# Shaping a minibinder against an LprI-like protein from Deinococcus

A tyrosine on a loop stands apart from the other aromatic residues of this site, which lie on helices among aliphatic, polar and charged side chains. The target is a lysozyme inhibitor LprI-like N-terminal domain-containing protein from Deinococcus, and the binder is a 65-residue minibinder.

Target sequence: MKGYCSGLLLLALLALSPLQSRAQAQTSCNYPVGTFDQVYCVNKVTLQADTEMNTAYQKLLRKLPVSAQQTLRQTQRAWMAKRDNDCVDGYTVYVNCTHDMTVSRLNFLNDRLRECNAAGCQPSKLR

Starting binder sequence: MEKYRVEIDITDLSPMEALRLLVEILDDVNVSSPPTMRKNGSGKKVLVINLDDEEDKEKVLEYAQ

Predicted complex (target, then binder):
């Protein structure tokens, strides 16, 4: 999974353009200049993925039957704790790890949302 | 080259909250070197921001509140 550098080319280029009010960042994260640009850009891509995941979570929460909403809240909380456990070591955040886990969870949540919008939610898949 | 060093206590922030804070700062000021995270002498986790401009230092201090 290469979400932060290649695949995303961040078609988010449009989204990055409005965010070019930055200290030392480049106009695009496709070709960062030096280590600082790479760190800044990877962090922004990861934050964007986290925001998208939280949006998908809220959309799914609103579509689920009330009885399944608690399951989603509990499993999302557990997943976030797992992300922190797997991708953080003391003072170091492994941003690629964080990004890859977040995109995977986003895809999972979107799959569940598509089911709700089609043949019906499948609460047994939330676990 | 860096004239000012600001440490922001992030001990109670989640990793994603710390990342958001970092990005907001970098969007608002010109740092003189890449920010780092470390444990300080009192055991707190801190985000370390180095700056050359006093105006940027004052802006970063507002985030520390």
């Amino acid at each position: 999974m290469k979400g932060y550098c290649s695949g995303l080319l961040l078609l988010a280029l449009l989204a990055l353009s409005p965010l070019q009010s930055r200290a030392q960042a480049q106009t695009s994260c496709n070709y960062p200049v030096g280590t600082f640009d790479q760190v800044y850009c990877v962090n922004k891509v990861t934050l964007q993925a986290d925001t998208e995941m939280n949006t998908a979570y809220q959309k799914l929460l609103r579509k689920l039957p009330v009885s399944a909403q608690q399951t989603l809240r509990q499993t999302q909380r557990a997943w976030m704790a797992k992300r922190d456990n797997d991708c953080v070591d003391g003072y170091t955040v492994y941003v690629n790890c964080t990004h890859d886990m977040t995109v995977s969870r986003l895809n999972f949540l979107n799959d569940r949302l598509r089911e709700c919008n089609a043949a019906g939610c499948q609460p047994s898949k939330l676990r | 080259m860096e004239k000012y060093r600001v440490e922001i206590d992030i001990t109670d922030l989640s990793p994603m909250e710390a990342l958001r804070l970092l990005v907001e700062i970098l969007d608002d000021v010109n740092v003189s070197s890449p920010p780092t995270m470390r444990k300080n002498g009192s055991g707190k986790k801190v985000l370390v921001i180095n700056l050359d401009d006093e105006e940027d230092k004052e802006k970063v201090l507002e985030y520390a509140q």

All structures and binding effects here are computed predictions, not experimental results. Substitutions are always in the binder, and each design is compared with the parent sequence, the best one so far. The starting binder has no reliably predicted position on the target.

## The binder's first helix and the loop beyond it

What does N30D do, by adding a negative charge to the loop after the first helix? Predicted binding is unchanged. Aspartate is close to asparagine in size, so this mainly alters charge, but neither version is placed reliably enough to assign it a partner. The parent sequence stays.

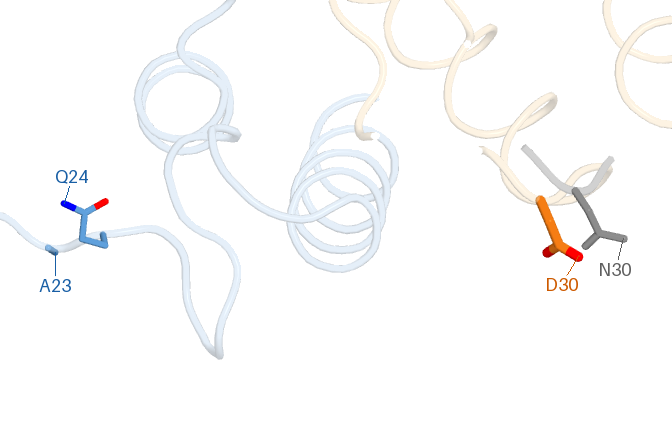
N30D near target A23 and Q24, with the old side chain gray, the new one orange and target residues blue. Here and below, any dashes link polar atoms that lie close in one sampled model; the text goes by what most predictions agree on, which may be fewer bonds.

How does D27M+K39F fare, with hydrophobic side chains replacing charges on the first helix and second strand? It is predicted to impair binding and is dropped. The complex is uncertain before and after, so contacts cannot explain the decline or tie it to either substitution.

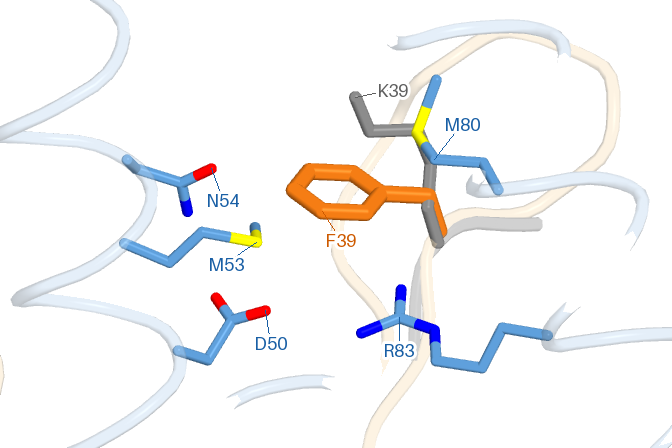
K39F with target D50, M53, N54, M80 and R83, the old binder laid onto the new pose.

What follows from M16Y+V29W, which puts aromatic rings on the first helix and the adjoining loop? Predicted affinity falls, and the parent sequence is retained. Large rings offer plenty of surface to bury, but this design finds no definite place on the target, and the cause of the loss remains open.

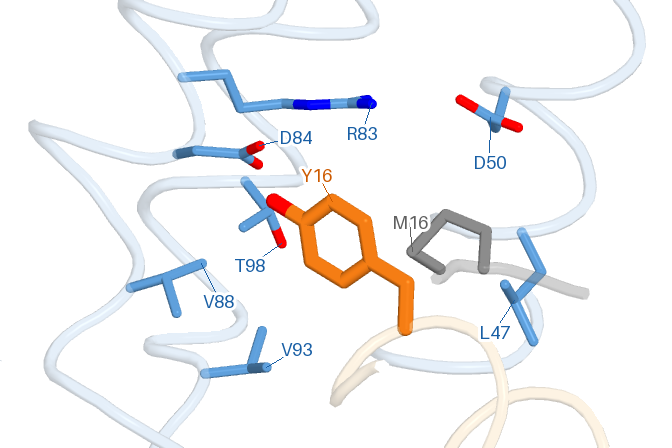
M16Y among target residues including L47, D50, R83 and D84.

And D27A+V29L, which trims an acid from the helix and slightly enlarges a loop residue? Predicted binding is about the same, so neither is kept. Alanine suits a helix and leucine adds nonpolar surface, yet the binder's placement stays unresolved.

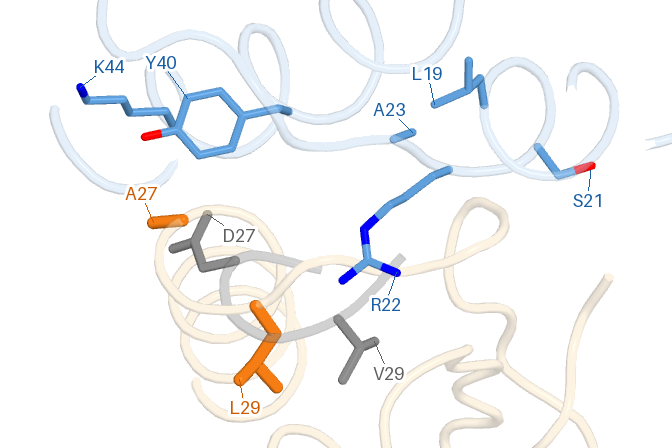
D27A+V29L with target residues including R22, Y40 and K44.

Does S33A, removing a hydroxyl group from the loop, make a difference? It leaves predicted binding unchanged and is not carried forward. With no dependable model of the complex, there is no contact to attribute to either serine or alanine.

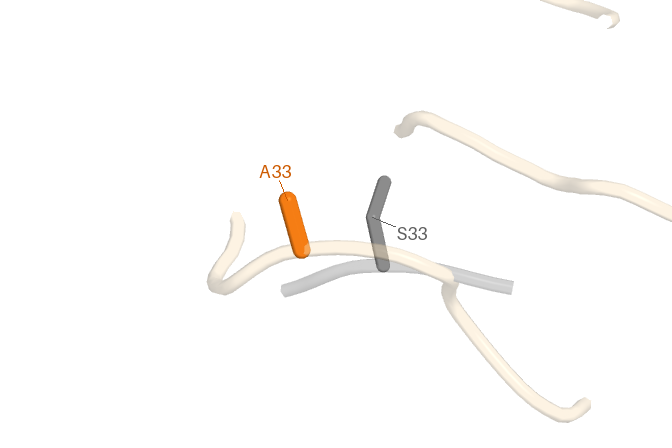
S33A, with no target residue close enough to be drawn.

What happens with V23W+D27N, a large ring and a neutral amide one turn apart on the first helix? Predicted affinity holds roughly level, and the parent sequence stays. These positions share a face of the helix, but making that face bulkier and less acidic does not settle the binder on the target.

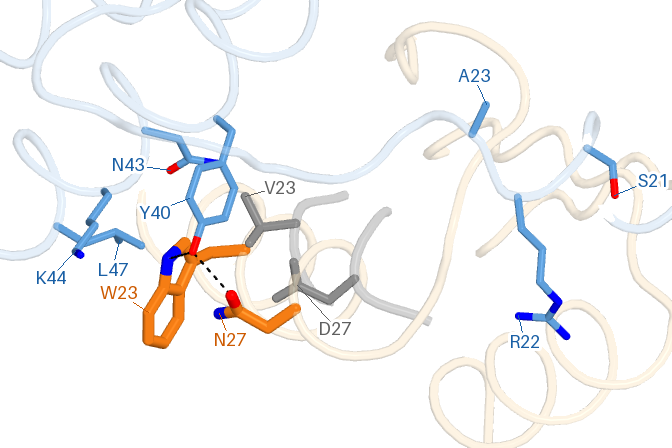
V23W+D27N with target residues including Y40, N43, K44 and L47.

How does the binder respond to R20I+K45Y, which removes positive charges from the first helix and third strand? Predicted binding is reduced, and the design is set aside. Two long, flexible side chains give way to a branched one and a ring, but the docking is too uncertain to show which change matters.

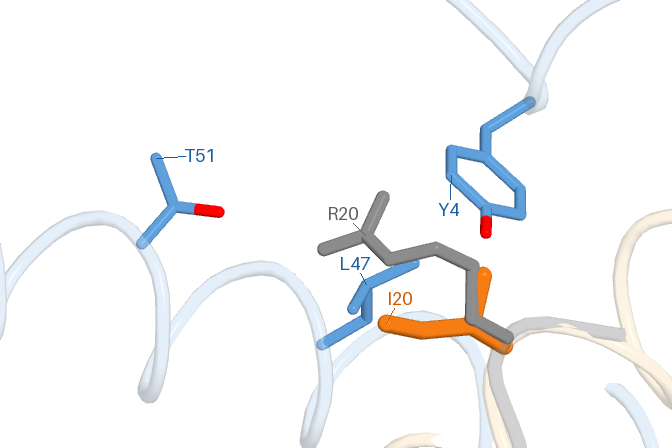
R20I with target Y4, L47 and T51.

What comes of M16F+P35Q+R38P, spread over the first helix, the loop and the second strand? Predicted binding is essentially unchanged, and none of the three is kept. Removing one proline and adding another alters where the backbone is constrained, but no clear binding arrangement emerges. The individual effects could be small or could cancel.

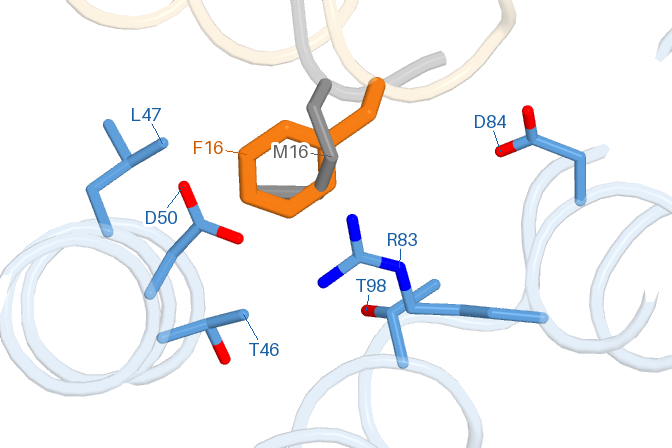
M16F among target residues including L47, D50, R83 and T98.

## The target's helical face and the loop bearing Y91

What is the effect of V23M+P34M, which places methionines in the first helix and the following loop? It is predicted to improve binding and becomes the parent sequence. The binder now takes a defined position. Its M23 lies against target Y40, N43, K44 and L47, while its M34 meets target F36 and V39.

Methionine is long, unbranched and flexible, which may let it follow this helical surface, and losing proline may free the loop. The earlier tryptophan at position 23 gave no such gain, but it had a different companion, and neither methionine can take the credit alone.

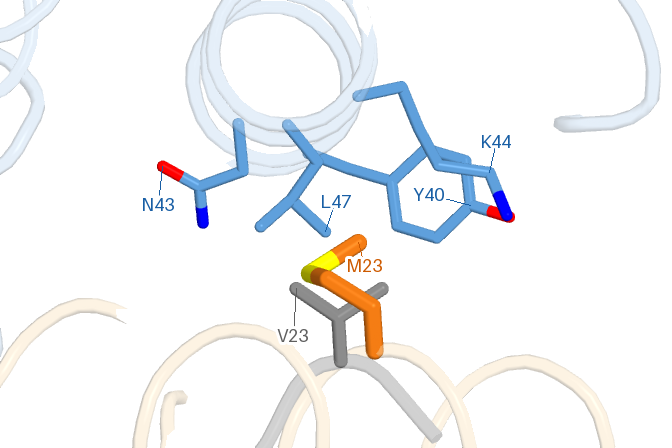
V23M with target Y40, N43, K44 and L47.

Where does T11S+T36F+K39P lead, with one substitution in an early loop and two in the second strand? Predicted affinity rises, and all three are carried forward. Binder positions 11 and 36 make no consistent contact with the target before or after. Binder P39 rests against target Y91, the loop tyrosine, as the lysine did, and the binder shifts on the target.

Proline's ring can sit well against an aromatic face and also restricts the backbone. Either property might help, although indirect effects of the other substitutions cannot be excluded.

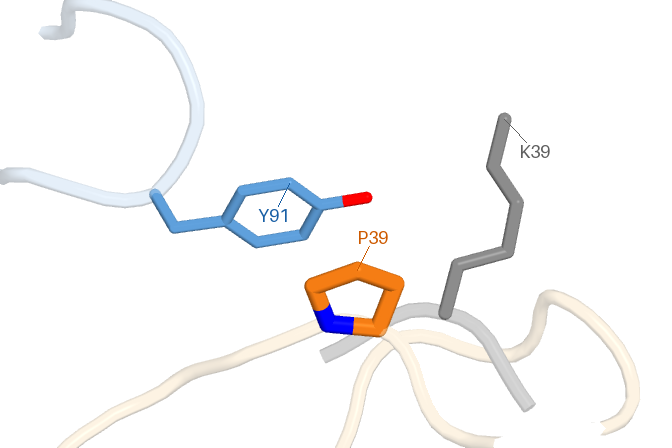
K39P beside target Y91.

What about M16L+D28P+M34V, which alters both ends of the first helix and the loop? Predicted affinity falls sharply, and the design is discarded. In the parent sequence, M16 contacts target L47, D50 and R83, M34 contacts target F36 and V39, and D28 has no regular partner. Afterward the binder has no dependable placement.

Shorter, branched side chains may fail to reach where the methionines do. Proline also lacks the backbone hydrogen that a helix uses for hydrogen bonding, so there are several possible causes.

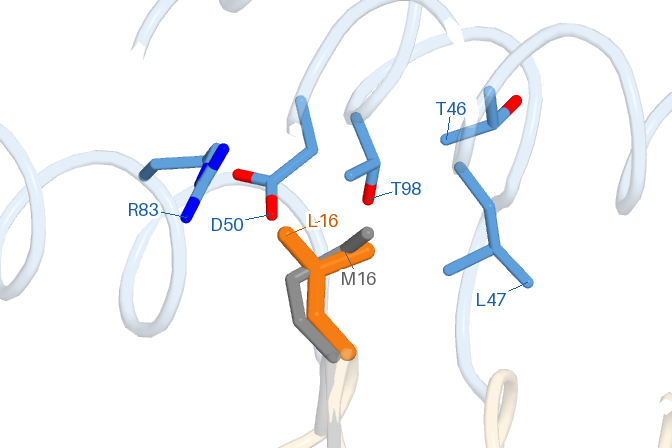
M16L with target T46, L47, D50, R83 and T98.

What does R38G do, by removing a side chain from the second strand? Predicted binding is improved, and G38 joins the parent sequence. Arginine only grazes target Y91, and glycine does the same, so the contacts do not explain the gain. Glycine may ease the backbone next to binder P39, a freedom that the earlier R38P would not offer, but that is an inference.

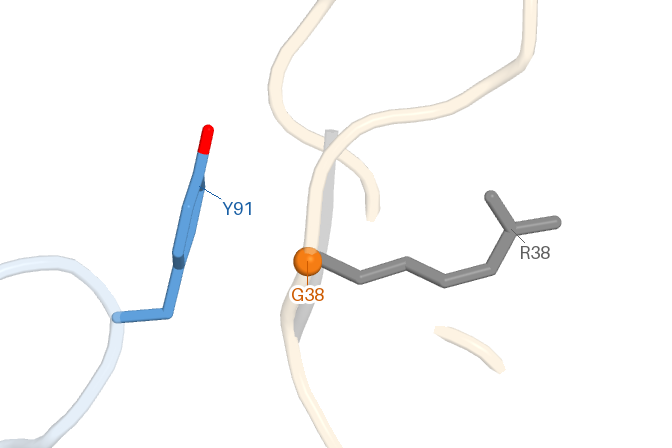
R38G beside target Y91.

## Around target L47 and D50

How does M16L+M34I fare, with branched hydrophobic residues replacing methionines in the helix and loop? It is predicted to impair binding severely, so the parent sequence stays. Binder M16 had lain against target D50 and R83, and binder M34 against target F36 and V39. The new design can no longer be placed with confidence.

No proline is introduced this time, so replacing these methionines is enough to cause a large loss. Reach and shape seem to matter beyond hydrophobicity, at one position or both.

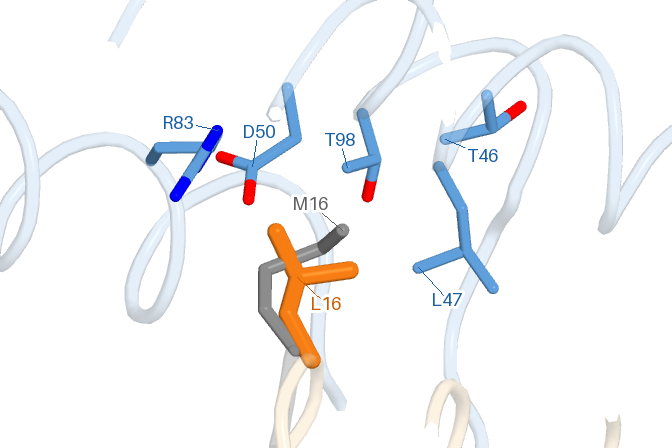
M16L amid target T46, L47, D50, R83 and T98.

What results from R20K+K45E, which keeps a charge on the first helix and reverses one on the third strand? Predicted binding is greatly reduced, and neither substitution is kept. In the parent sequence, R20 leans on target L47 and forms a salt bridge with target D50, while K45 lies against target Y91. With the substitutions, the arrangement becomes uncertain.

Lysine lacks arginine's broad, flat hydrogen-bonding group, and glutamate offers an aromatic ring a shorter chain and a negative charge. R20I+K45Y also lowered predicted affinity, but neither design separates the two positions.

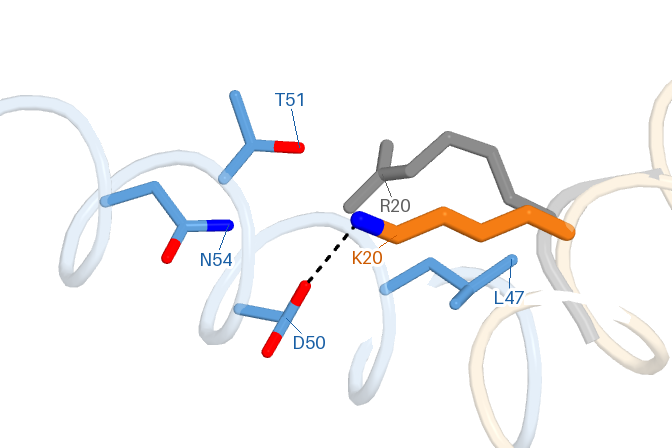
R20K with target L47, D50, T51 and N54.

And M16Q+M34G, with a polar side chain on the helix and none at the loop position? Predicted affinity falls steeply, and the design is dropped. The well-defined complex is lost, along with the modelled contacts of binder M16 with target D50 and R83 and of binder M34 with target F36 and V39.

Glutamine has roughly methionine's length but ends in an amide, and glycine has nothing with which to cover a hydrophobic patch. Either could account for the result.

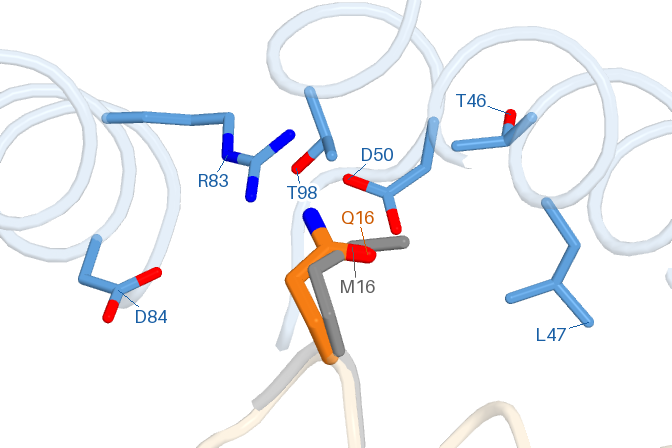
M16Q laid onto the earlier design's pose, with target residues including L47, D50, R83 and T98.

What does L19W do on its own, partway along the first helix? It is predicted to impair binding strongly, and leucine stays. Binder L19 fits against target N43 and L47, whereas the tryptophan design has no settled orientation. Position 19 lies between binder M16 and M23 on the contacting face, so a double ring probably needs more room than the interface allows.

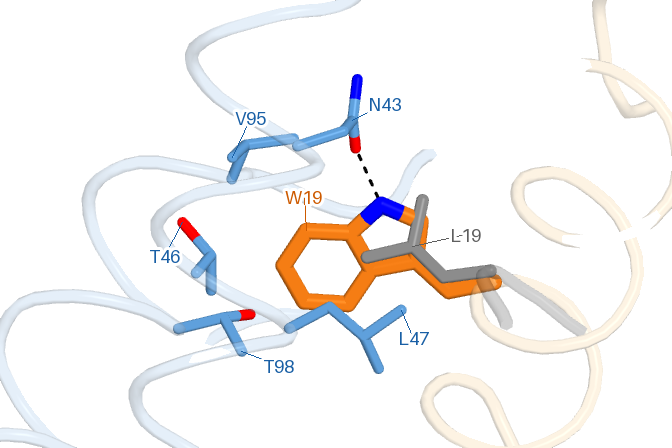
L19W with target N43, T46, L47, V95 and T98.

## The aromatic ends of the site

How does N30L+P39L turn out, with leucines in the loop and second strand? Predicted binding is much reduced, and the parent sequence is retained. Binder L39 still touches target Y91. Binder N30 had no lasting contact, but L30 meets target R22, which also gains salt bridges with binder D53 and D56.

Additional contacts therefore need not raise predicted affinity. Target R22 lies outside the main site, and engaging it may not compensate for losing proline's rigidity, though the two substitutions are not tested separately.

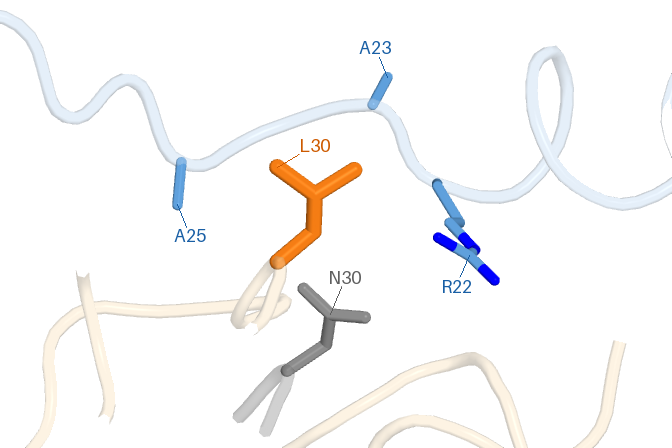
N30L with target R22, A23 and A25.

What follows from L26V+V60A, which shortens a side chain on each binder helix? Predicted affinity rises substantially, and both substitutions are kept. Binder V26 contacts target F36 and Y40, as leucine did, and position 60 has no persistent target contact in either form. Elsewhere, binder M34 gains contact with target Y40, while binder M37 loses contact with target Y91.

The smaller valine may let the helix and loop settle more closely around the aromatic pair. V60A could instead act through the binder's own fold, so the gain belongs to the combination.

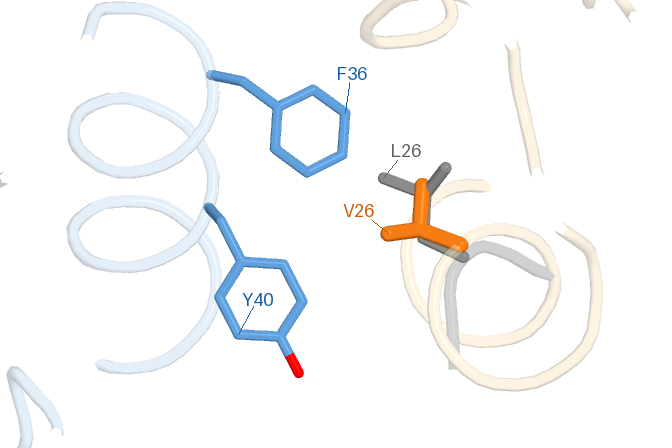
L26V with target F36 and Y40.

## The interface as a whole

The best design carries T11S+V23M+L26V+P34M+T36F+R38G+K39P+V60A. Its predicted binding is greatly improved over the start, and its interface is modelled with confidence.

Final binder sequence: MEKYRVEIDISDLSPMEALRLLMEIVDDVNVSSMPFMGPNGSGKKVLVINLDDEEDKEKALEYAQ

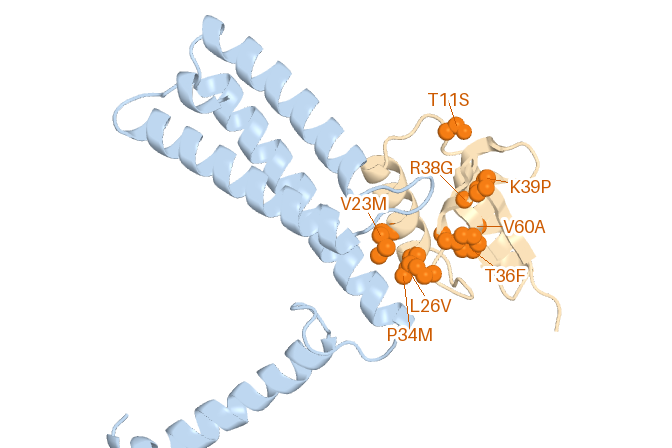
The whole final complex, with the target pale blue, the binder pale orange and side chains that differ from the start as orange spheres.

The predictions favor a binder helix that presents nonaromatic hydrophobic side chains to the target's helical face. At the centre, binder L19 and M23 cover target N43 and L47, with M23 extending to target Y40 and K44. Binder V26, V31 and M34 gather around target F36, and M34 also reaches target V39 and Y40. At the other end of the helix, binder P15 meets target D84 and V88, and binder M16 meets target D50, R83 and T98.

Complementary charges flank this strip in the model. Binder R20 forms a salt bridge with target D50 and a hydrogen bond with target T51, while binder D27 forms a salt bridge with target K44 and a hydrogen bond with target Y40. Against target Y91, the favored design places P39 and K45, with glycine at position 38.

The predictions argue against tryptophan at binder position 19, against replacing M16 and M34 together even with other hydrophobic residues, and against the tested replacements of the R20 and K45 pair or the N30 and P39 pair. They favor flexible methionines at positions 16, 23 and 34, modest aliphatic side chains at 19 and 26, and matched charges at 20 and 27, with the caution that most of these preferences rest on substitutions made in combination.